Side-chain changes in an antibody Fv against an ArsR/SmtB family regulator

The starting design is an antibody Fv set against a metalloregulatory transcription factor of the ArsR/SmtB family, from the Bacillus amyloliquefaciens group. Every structure and outcome here is a computer prediction, untested by experiment. Numbering is sequential along each chain.

Target: MEKAEINHIIDFLKLLSDKSKFKILILLSHKKMYANEIAEQLNLTNATISHHMRILTLQGLVESTRNQNKTYYYLNSSKFDSLLNGLLKKFKAVPGLDGDE

Starting design: VH: DVQLQESGPSLVKPSQTLSLTCSVTGDSISYIGWSWIRKFPGNRLEYMGFVSELVGPGYNPSLKSRISITRDTSKNQYYLDLNSVTTEDTATYYCANGNREYWGQGTLVTVSA VL: DIVLTQSPATLSVTPGNSVSLSCRASQSISDDLHWYQQKSHESPRLLIKYADILESGIPSRFSGSGSGTDFTLSINSVETEDFGMYFCQQSNSQPYTFGGGTKLEIK

Predicted starting complex, target first:
């Protein structure tokens, strides 16, 4: 049972280790975007972005909605925050930080 | 309500460096690209380049190594430096956000002796 | 560099009529084509992004279509405020490029 939680955190870290996925998640933490817009901002091809979005969606970190017959992507903020907090809870606090839990 | 405003000299002598500032309010300049675009006499638009935290600056090859676009996140400003200007650099200069939804008012820069 | 060719260079129209403006790319740019309006003494105004997405706050009489190399901006029932310059711009490949513009003027 404990391994299931750790495996979710590890899968999250694997996704973040990919430079393109990391940057996509940064962009989507600020606003919703179309795939073309993400490709433009990262100077990557539409095909490359489509590949990353499929994986991020399957992992539940990114969701989509329709806007004007195009797919509009956004961050799954609650899951992203849960995974970040889960990661922080596995580590001892570093002395001198803000003192948040 | 993102707002952009260009500032800088309206007259620059040939061979000097043209330096402009874009001041941004209503959004942070972190993360996405922020662009410079110019309009020549005769209605020709040229995309000059951008600065981005995520991918660094990118420049139109037509400007070779004359162009530099930098940012100061603490002032929420980004900058254009164009070296060794000639009269062919006379244009209205615009700053714009990464997807060009928001533009500054534009500033006419004349390069003349 | 990707060349965007706009036609016609000038388009004269009586208010109330509909018009179409053309933008043709020298190679496929998928749907990475945007349309701007620029009136005298104003900054460009984004109208349509990614070929057919209407920008927020733009009247619904504007619409875009096309993919690949051939793109169209349509204005249904032109109003007097619509006169000015129209530019297309591609974001498929660096450096990004603009078309030469179409001037929309009263007949």

Heavy-chain CDR-H1 and CDR-H2 rest on a helical surface made of target K23, I26, L27, H30, Q41 and L42. Target E40 sits between the chains, forming a salt bridge with heavy-chain R100 and meeting light-chain Y50, S91 and Y96. Light-chain CDR-L2 also covers target Y34, Q68 and K70, while CDR-L1 hydrogen bonds to N36 and N46. Each variant is built on the best design so far, the incumbent, and compared with it.

Variant 1. Heavy-chain I32→H changes a CDR-H1 residue that leans on target Q41. Once it is made, the binder is predicted to grip about as tightly as the incumbent. Histidine rests against target K31 instead, apparently an even trade, so the isoleucine stays.

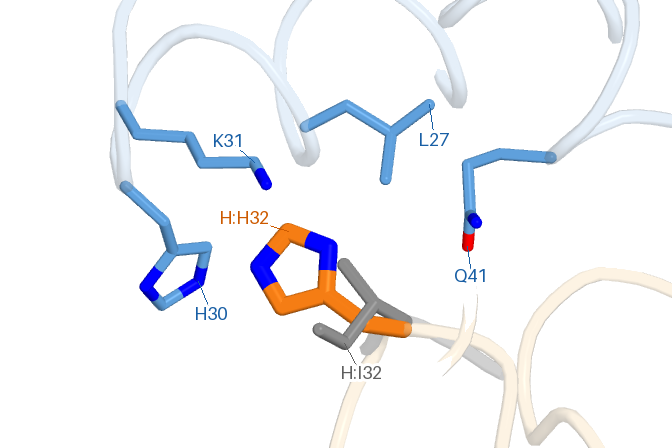
Heavy-chain I32→H near target H30, K31 and Q41, with the old side chain gray, the new one orange and target residues blue. In every panel, a dashed line is a polar contact in that particular model; the discussion ignores those that don't recur across predictions.

Variant 2. Heavy-chain E101→N removes a charge from a CDR-H3 position with no lasting target contact. The modelled interaction is undisturbed by the change. Asparagine finds no partner either, which probably explains the indifference, although light-chain L54 loses its backbone hydrogen bond to target Q68. The change is not kept.

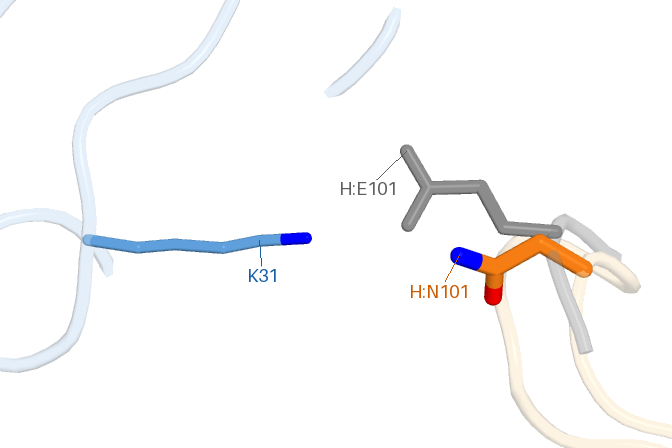
Heavy-chain E101→N with target K31.

Variant 3. Light-chain L54→R alters the CDR-L2 residue that makes that backbone bond to target Q68. What it produces is essentially unaltered predicted binding. Arginine keeps the bond, as one would expect of a contact that does not use the side chain. The incumbent stands.

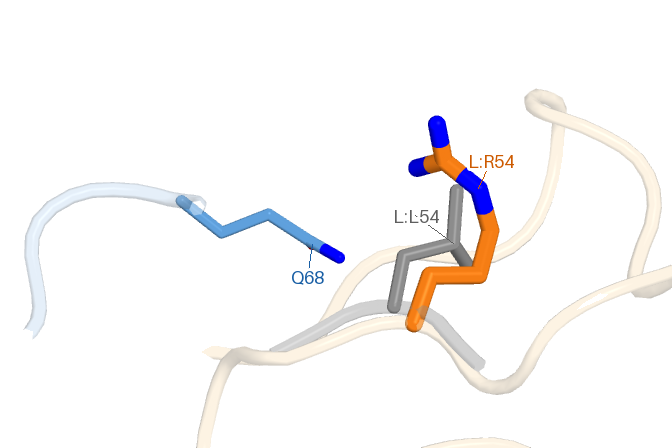
Light-chain L54→R with target Q68.

Variant 4. Light-chain Y96→N replaces a CDR-L3 ring lying against target E40. Predicted binding holds steady versus the incumbent. The shorter asparagine only grazes E40, so the ring's packing seems to contribute little at this stage. With nothing gained, tyrosine stays.

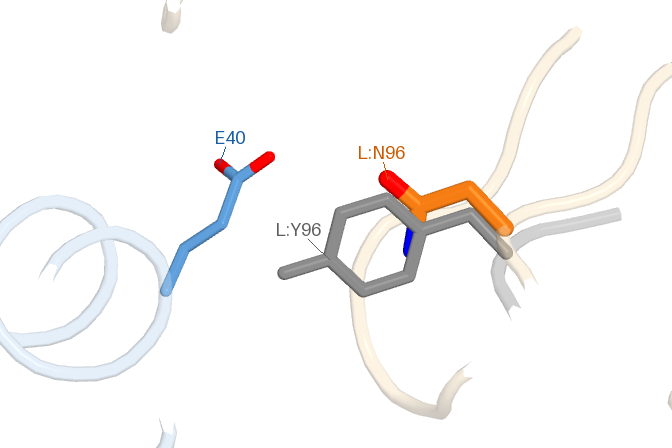
Light-chain Y96→N with target E40.

Variant 5. Heavy-chain Y31→R swaps the CDR-H1 ring that covers target I26 and H30. With arginine in place, the binder should grip about as tightly as before, according to the model. It covers the same two residues, plausibly using its long aliphatic stem. Elsewhere, heavy-chain D27 gains a hydrogen bond to target H30 and light-chain D32 loses one to target N46. The change is set aside.

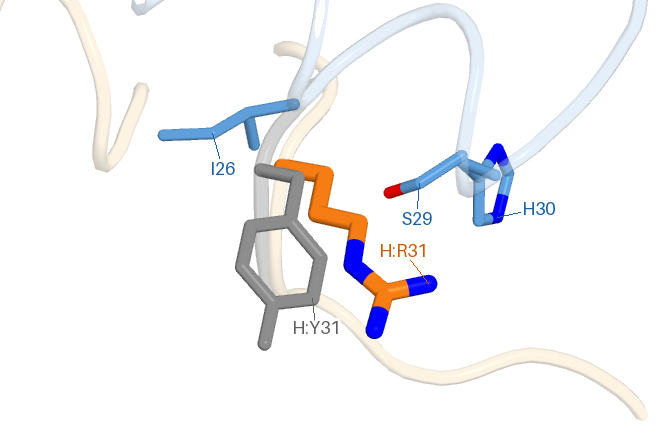
Heavy-chain Y31→R with target I26, S29 and H30.

Variant 6. Heavy-chain Y31→H puts a smaller ring where tyrosine meets target I26 and H30. The computed interaction is again about the same. Histidine reaches only H30, suggesting that the I26 contact is dispensable from this position. Y31 remains.

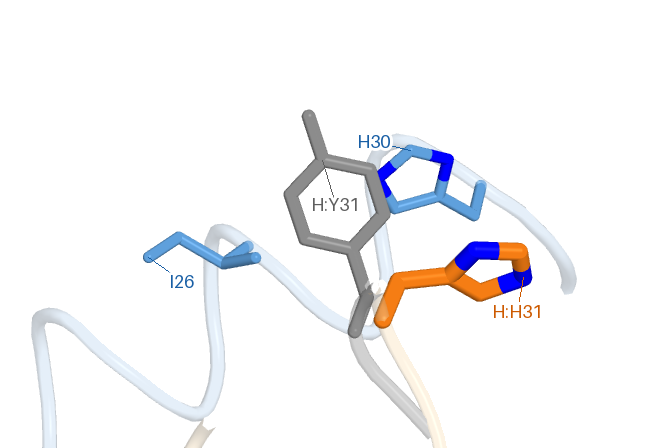
Heavy-chain Y31→H with target I26 and H30.

Variant 7. Light-chain L54→V shortens the residue whose backbone bonds to target Q68. The expected result is unaltered binding. The bond survives with valine as it does with arginine, so side-chain identity appears to matter little here. The incumbent is unchanged.

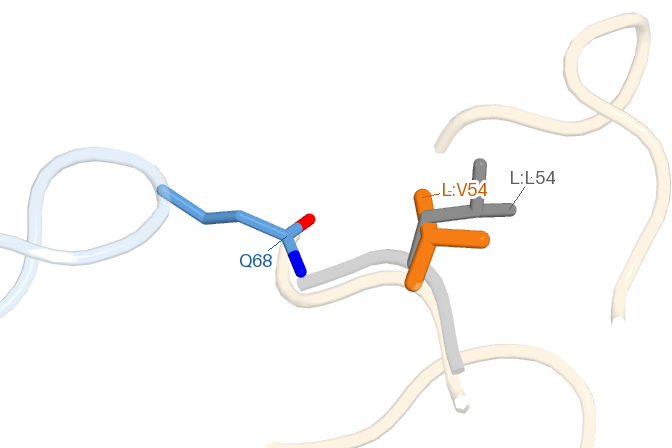
Light-chain L54→V with target Q68.

Variant 8. Heavy-chain L54→F enlarges a CDR-H2 residue nestled among target K23, I26, L27 and L42, with a backbone hydrogen bond to K23. Predicted binding improves over the incumbent. Phenylalanine keeps all those contacts, and its broad ring likely fills this mostly hydrophobic patch better. Heavy-chain Y31 now touches target L27 and light-chain Y96 hydrogen bonds to target E40, while light-chain D32 gives up its bonds to N36 and N46. This variant becomes the incumbent.

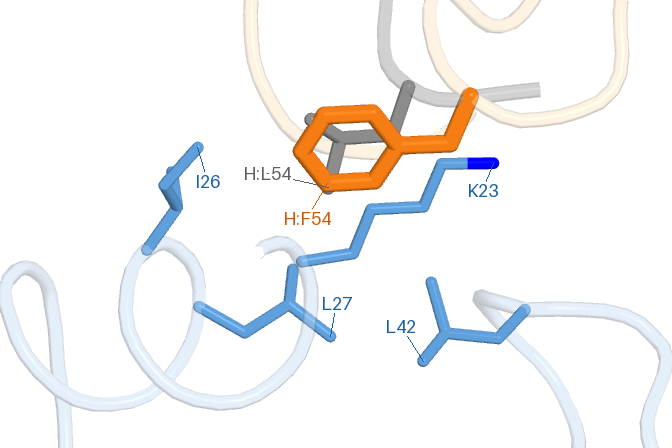
Heavy-chain L54→F among target K23, I26, L27 and L42.

Variant 9. Light-chain I53→K puts a positive charge where CDR-L2 packs against target Y34, Q68 and K70. Once it is made, the predicted grip is far looser than the incumbent's. The model cannot place the binder reliably, so there are no new contacts to read. Losing a compact hydrophobic side chain and adding a like charge beside K70 could both contribute. The change is dropped.

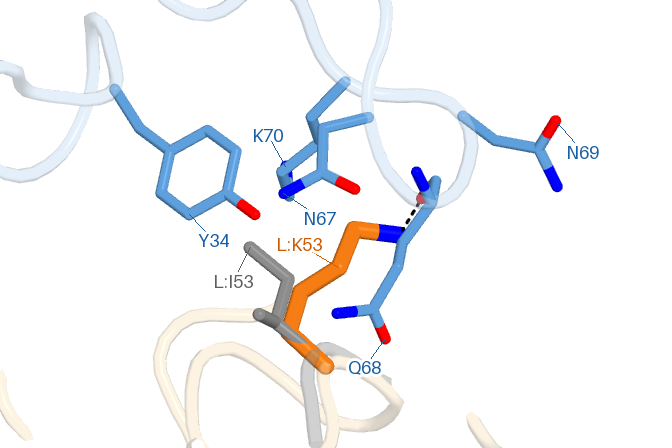
Light-chain I53→K with target Y34, Q68 and K70.

Variant 10. Light-chain I53→Q offers a neutral polar group to the same target trio of Y34, Q68 and K70. Due to this change, the modelled interaction is undermined. Glutamine still touches Y34 and K70 and adds a hydrogen bond to Y34, and light-chain Y50 gains one to the target E37 backbone. The packing on Q68 is gone, though, and the new bonds apparently do not make up for isoleucine's fit. I53 stays.

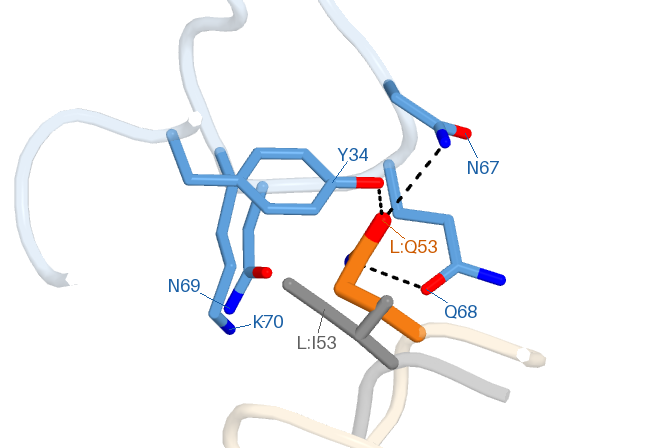
Light-chain I53→Q with target Y34, Q68 and K70.

Variant 11. Light-chain I53→E brings a negative charge to isoleucine's spot against target Y34, Q68 and K70. What it produces is much weaker predicted binding, with no dependable bound arrangement. Glutamate might in principle pair with K70, but since both charges fare badly, the likelier lesson is that this spot resists burying a charge of either sign. It is discarded.

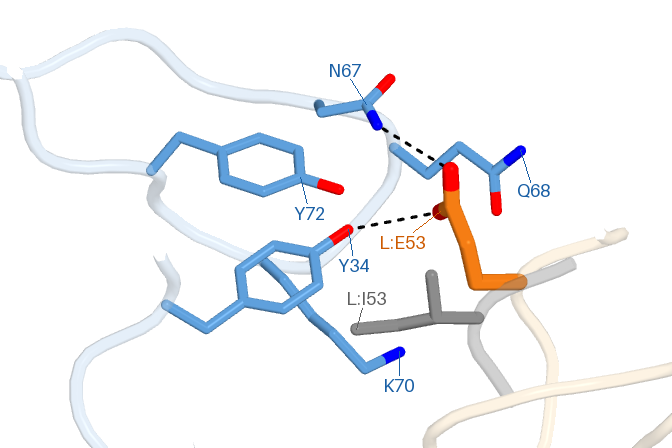
Light-chain I53→E with target Y34, Q68 and K70.

Variant 12. Light-chain I53→L presents an isomer of the original side chain to target Y34, Q68 and K70. Computed binding deteriorates versus the incumbent. Leucine touches all three, so the contacts do not explain the loss. Isoleucine's branch close to the backbone may fit more snugly or steady the loop, and it is retained.

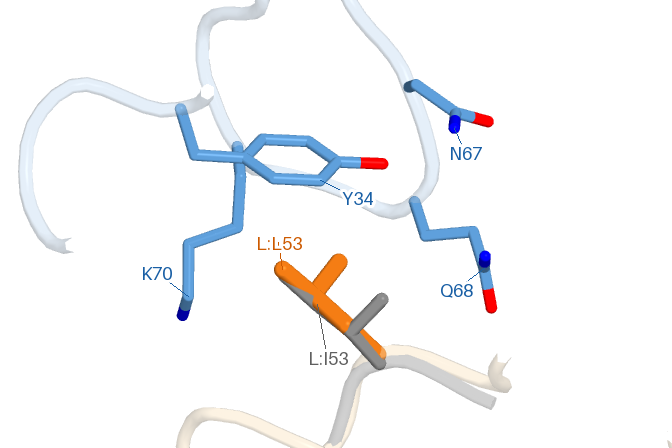
Light-chain I53→L with target Y34, Q68 and K70.

Variant 13. Heavy-chain Y31→D replaces the ring that, in the incumbent, lies on target L27 and H30. With aspartate there, the binder is predicted to hold on far more loosely, and no trustworthy docking emerges. Arginine and histidine were tolerated, albeit before heavy-chain F54 arrived, and both could still cover H30. Aspartate is probably too short for that and puts a carboxylate beside a hydrophobic surface. Y31 stays.

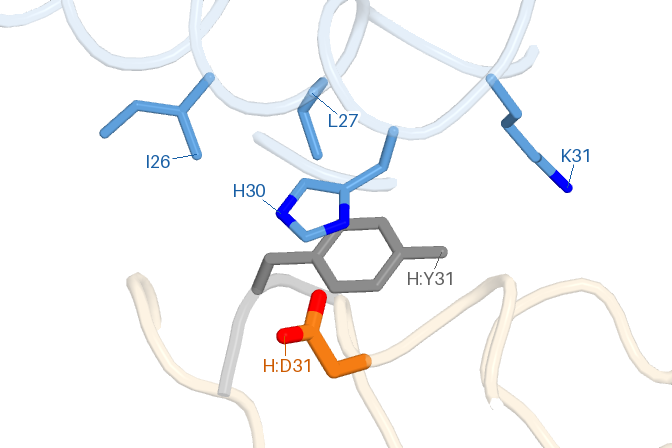
Heavy-chain Y31→D, laid onto the incumbent's pose, with target I26, L27, H30 and K31.

Variant 14. Light-chain Y96→W changes a residue that now both packs against and hydrogen bonds to target E40. The predicted interaction is weakened as a result. Tryptophan keeps the packing but not the bond, and heavy-chain Y31 comes off target L27. New hydrogen bonds from light-chain D32 to target N36 and light-chain S91 to E40 evidently do not compensate. Since the small asparagine was tolerated in the starting design, excess bulk may matter as well as the lost hydroxyl. The change is not carried forward.

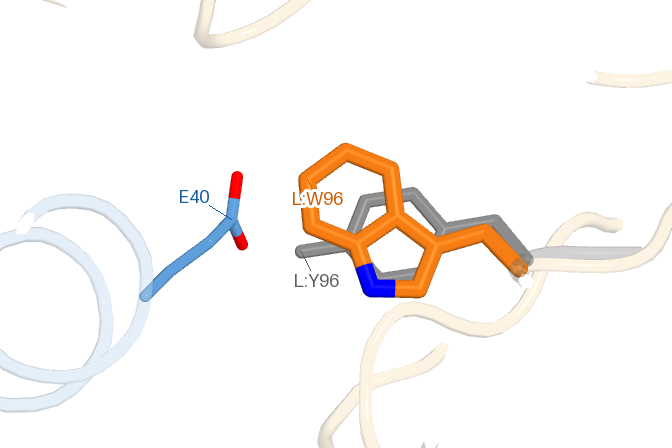
Light-chain Y96→W with target E40.

Variant 15. Heavy-chain G33→K adds a side chain to a CDR-H1 position whose only contact is a backbone hydrogen bond to target Q41. What it produces is much tighter predicted binding. Lysine keeps that bond, lies along Q41, and hydrogen bonds to the target E40 backbone and to N43. Heavy-chain V55 also reaches N43, and the heavy-chain G98 backbone bonds to Q41. The lysine likely fills vacant space at the end of this helix, where exposed backbone carbonyls welcome a positive donor. This is the new incumbent.

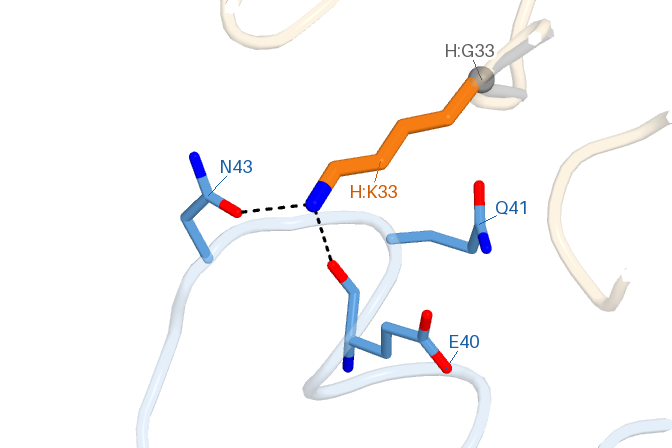
Heavy-chain G33→K with target E40, Q41 and N43.

Variant 16. Heavy-chain K33→H replaces the lysine that engages target Q41, N43 and the E40 backbone. Predicted binding falls below the incumbent's. Histidine makes the same set of contacts, and the one loss is remote, between light-chain framework K49 and target Y34, so the contacts offer little explanation. Lysine's flexibility and full positive charge may suit the helix end better than a rigid, mostly neutral ring. K33 stays.

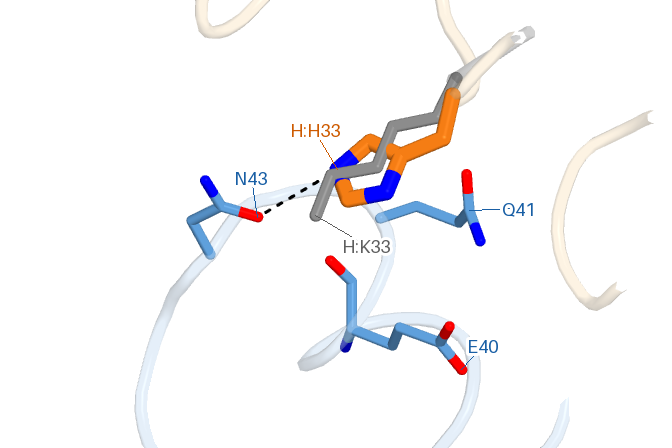
Heavy-chain K33→H with target E40, Q41 and N43.

The best design overall is variant 15, which carries heavy-chain L54→F and G33→K. It is predicted to bind far better than the start, with a confidently modelled interface.

Final design: VH: DVQLQESGPSLVKPSQTLSLTCSVTGDSISYIKWSWIRKFPGNRLEYMGFVSEFVGPGYNPSLKSRISITRDTSKNQYYLDLNSVTTEDTATYYCANGNREYWGQGTLVTVSA VL: DIVLTQSPATLSVTPGNSVSLSCRASQSISDDLHWYQQKSHESPRLLIKYADILESGIPSRFSGSGSGTDFTLSINSVETEDFGMYFCQQSNSQPYTFGGGTKLEIK

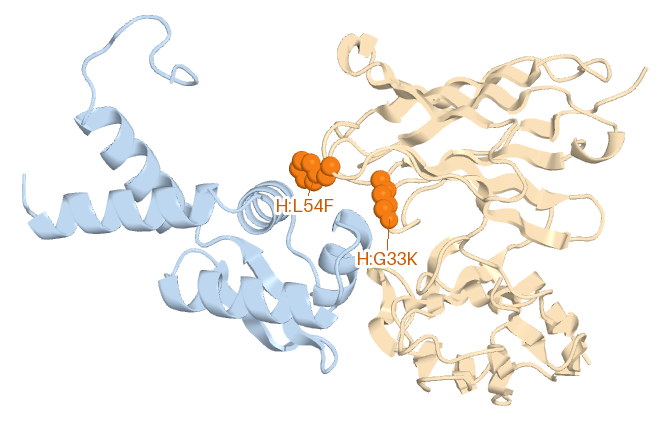
The whole final complex, with the target pale blue, the binder pale orange and the side chains that differ from the start as orange spheres.

For this target, the predictions favor three anchors: an aromatic ring at heavy-chain 54 among target K23, I26, L27 and L42; a long, positive hydrogen bond donor at heavy-chain 33 reaching Q41, N43 and the E40 backbone; and isoleucine at light-chain 53 against Y34, Q68 and K70. Heavy-chain 31 appears to need enough side chain to cover target H30, and tyrosine serves well at light-chain 96, hydrogen bonding to target E40. The salt bridges from heavy-chain R100 to target E40 and light-chain D52 to target K70 are present at both start and finish, though neither residue is varied. Light-chain 54 and heavy-chain 32 and 101 look tolerant of the few changes tried.

The predictions argue most strongly against a charge at light-chain 53 or aspartate at heavy-chain 31. They also disfavor glutamine or leucine at light-chain 53, tryptophan at light-chain 96, and histidine in place of lysine at heavy-chain 33.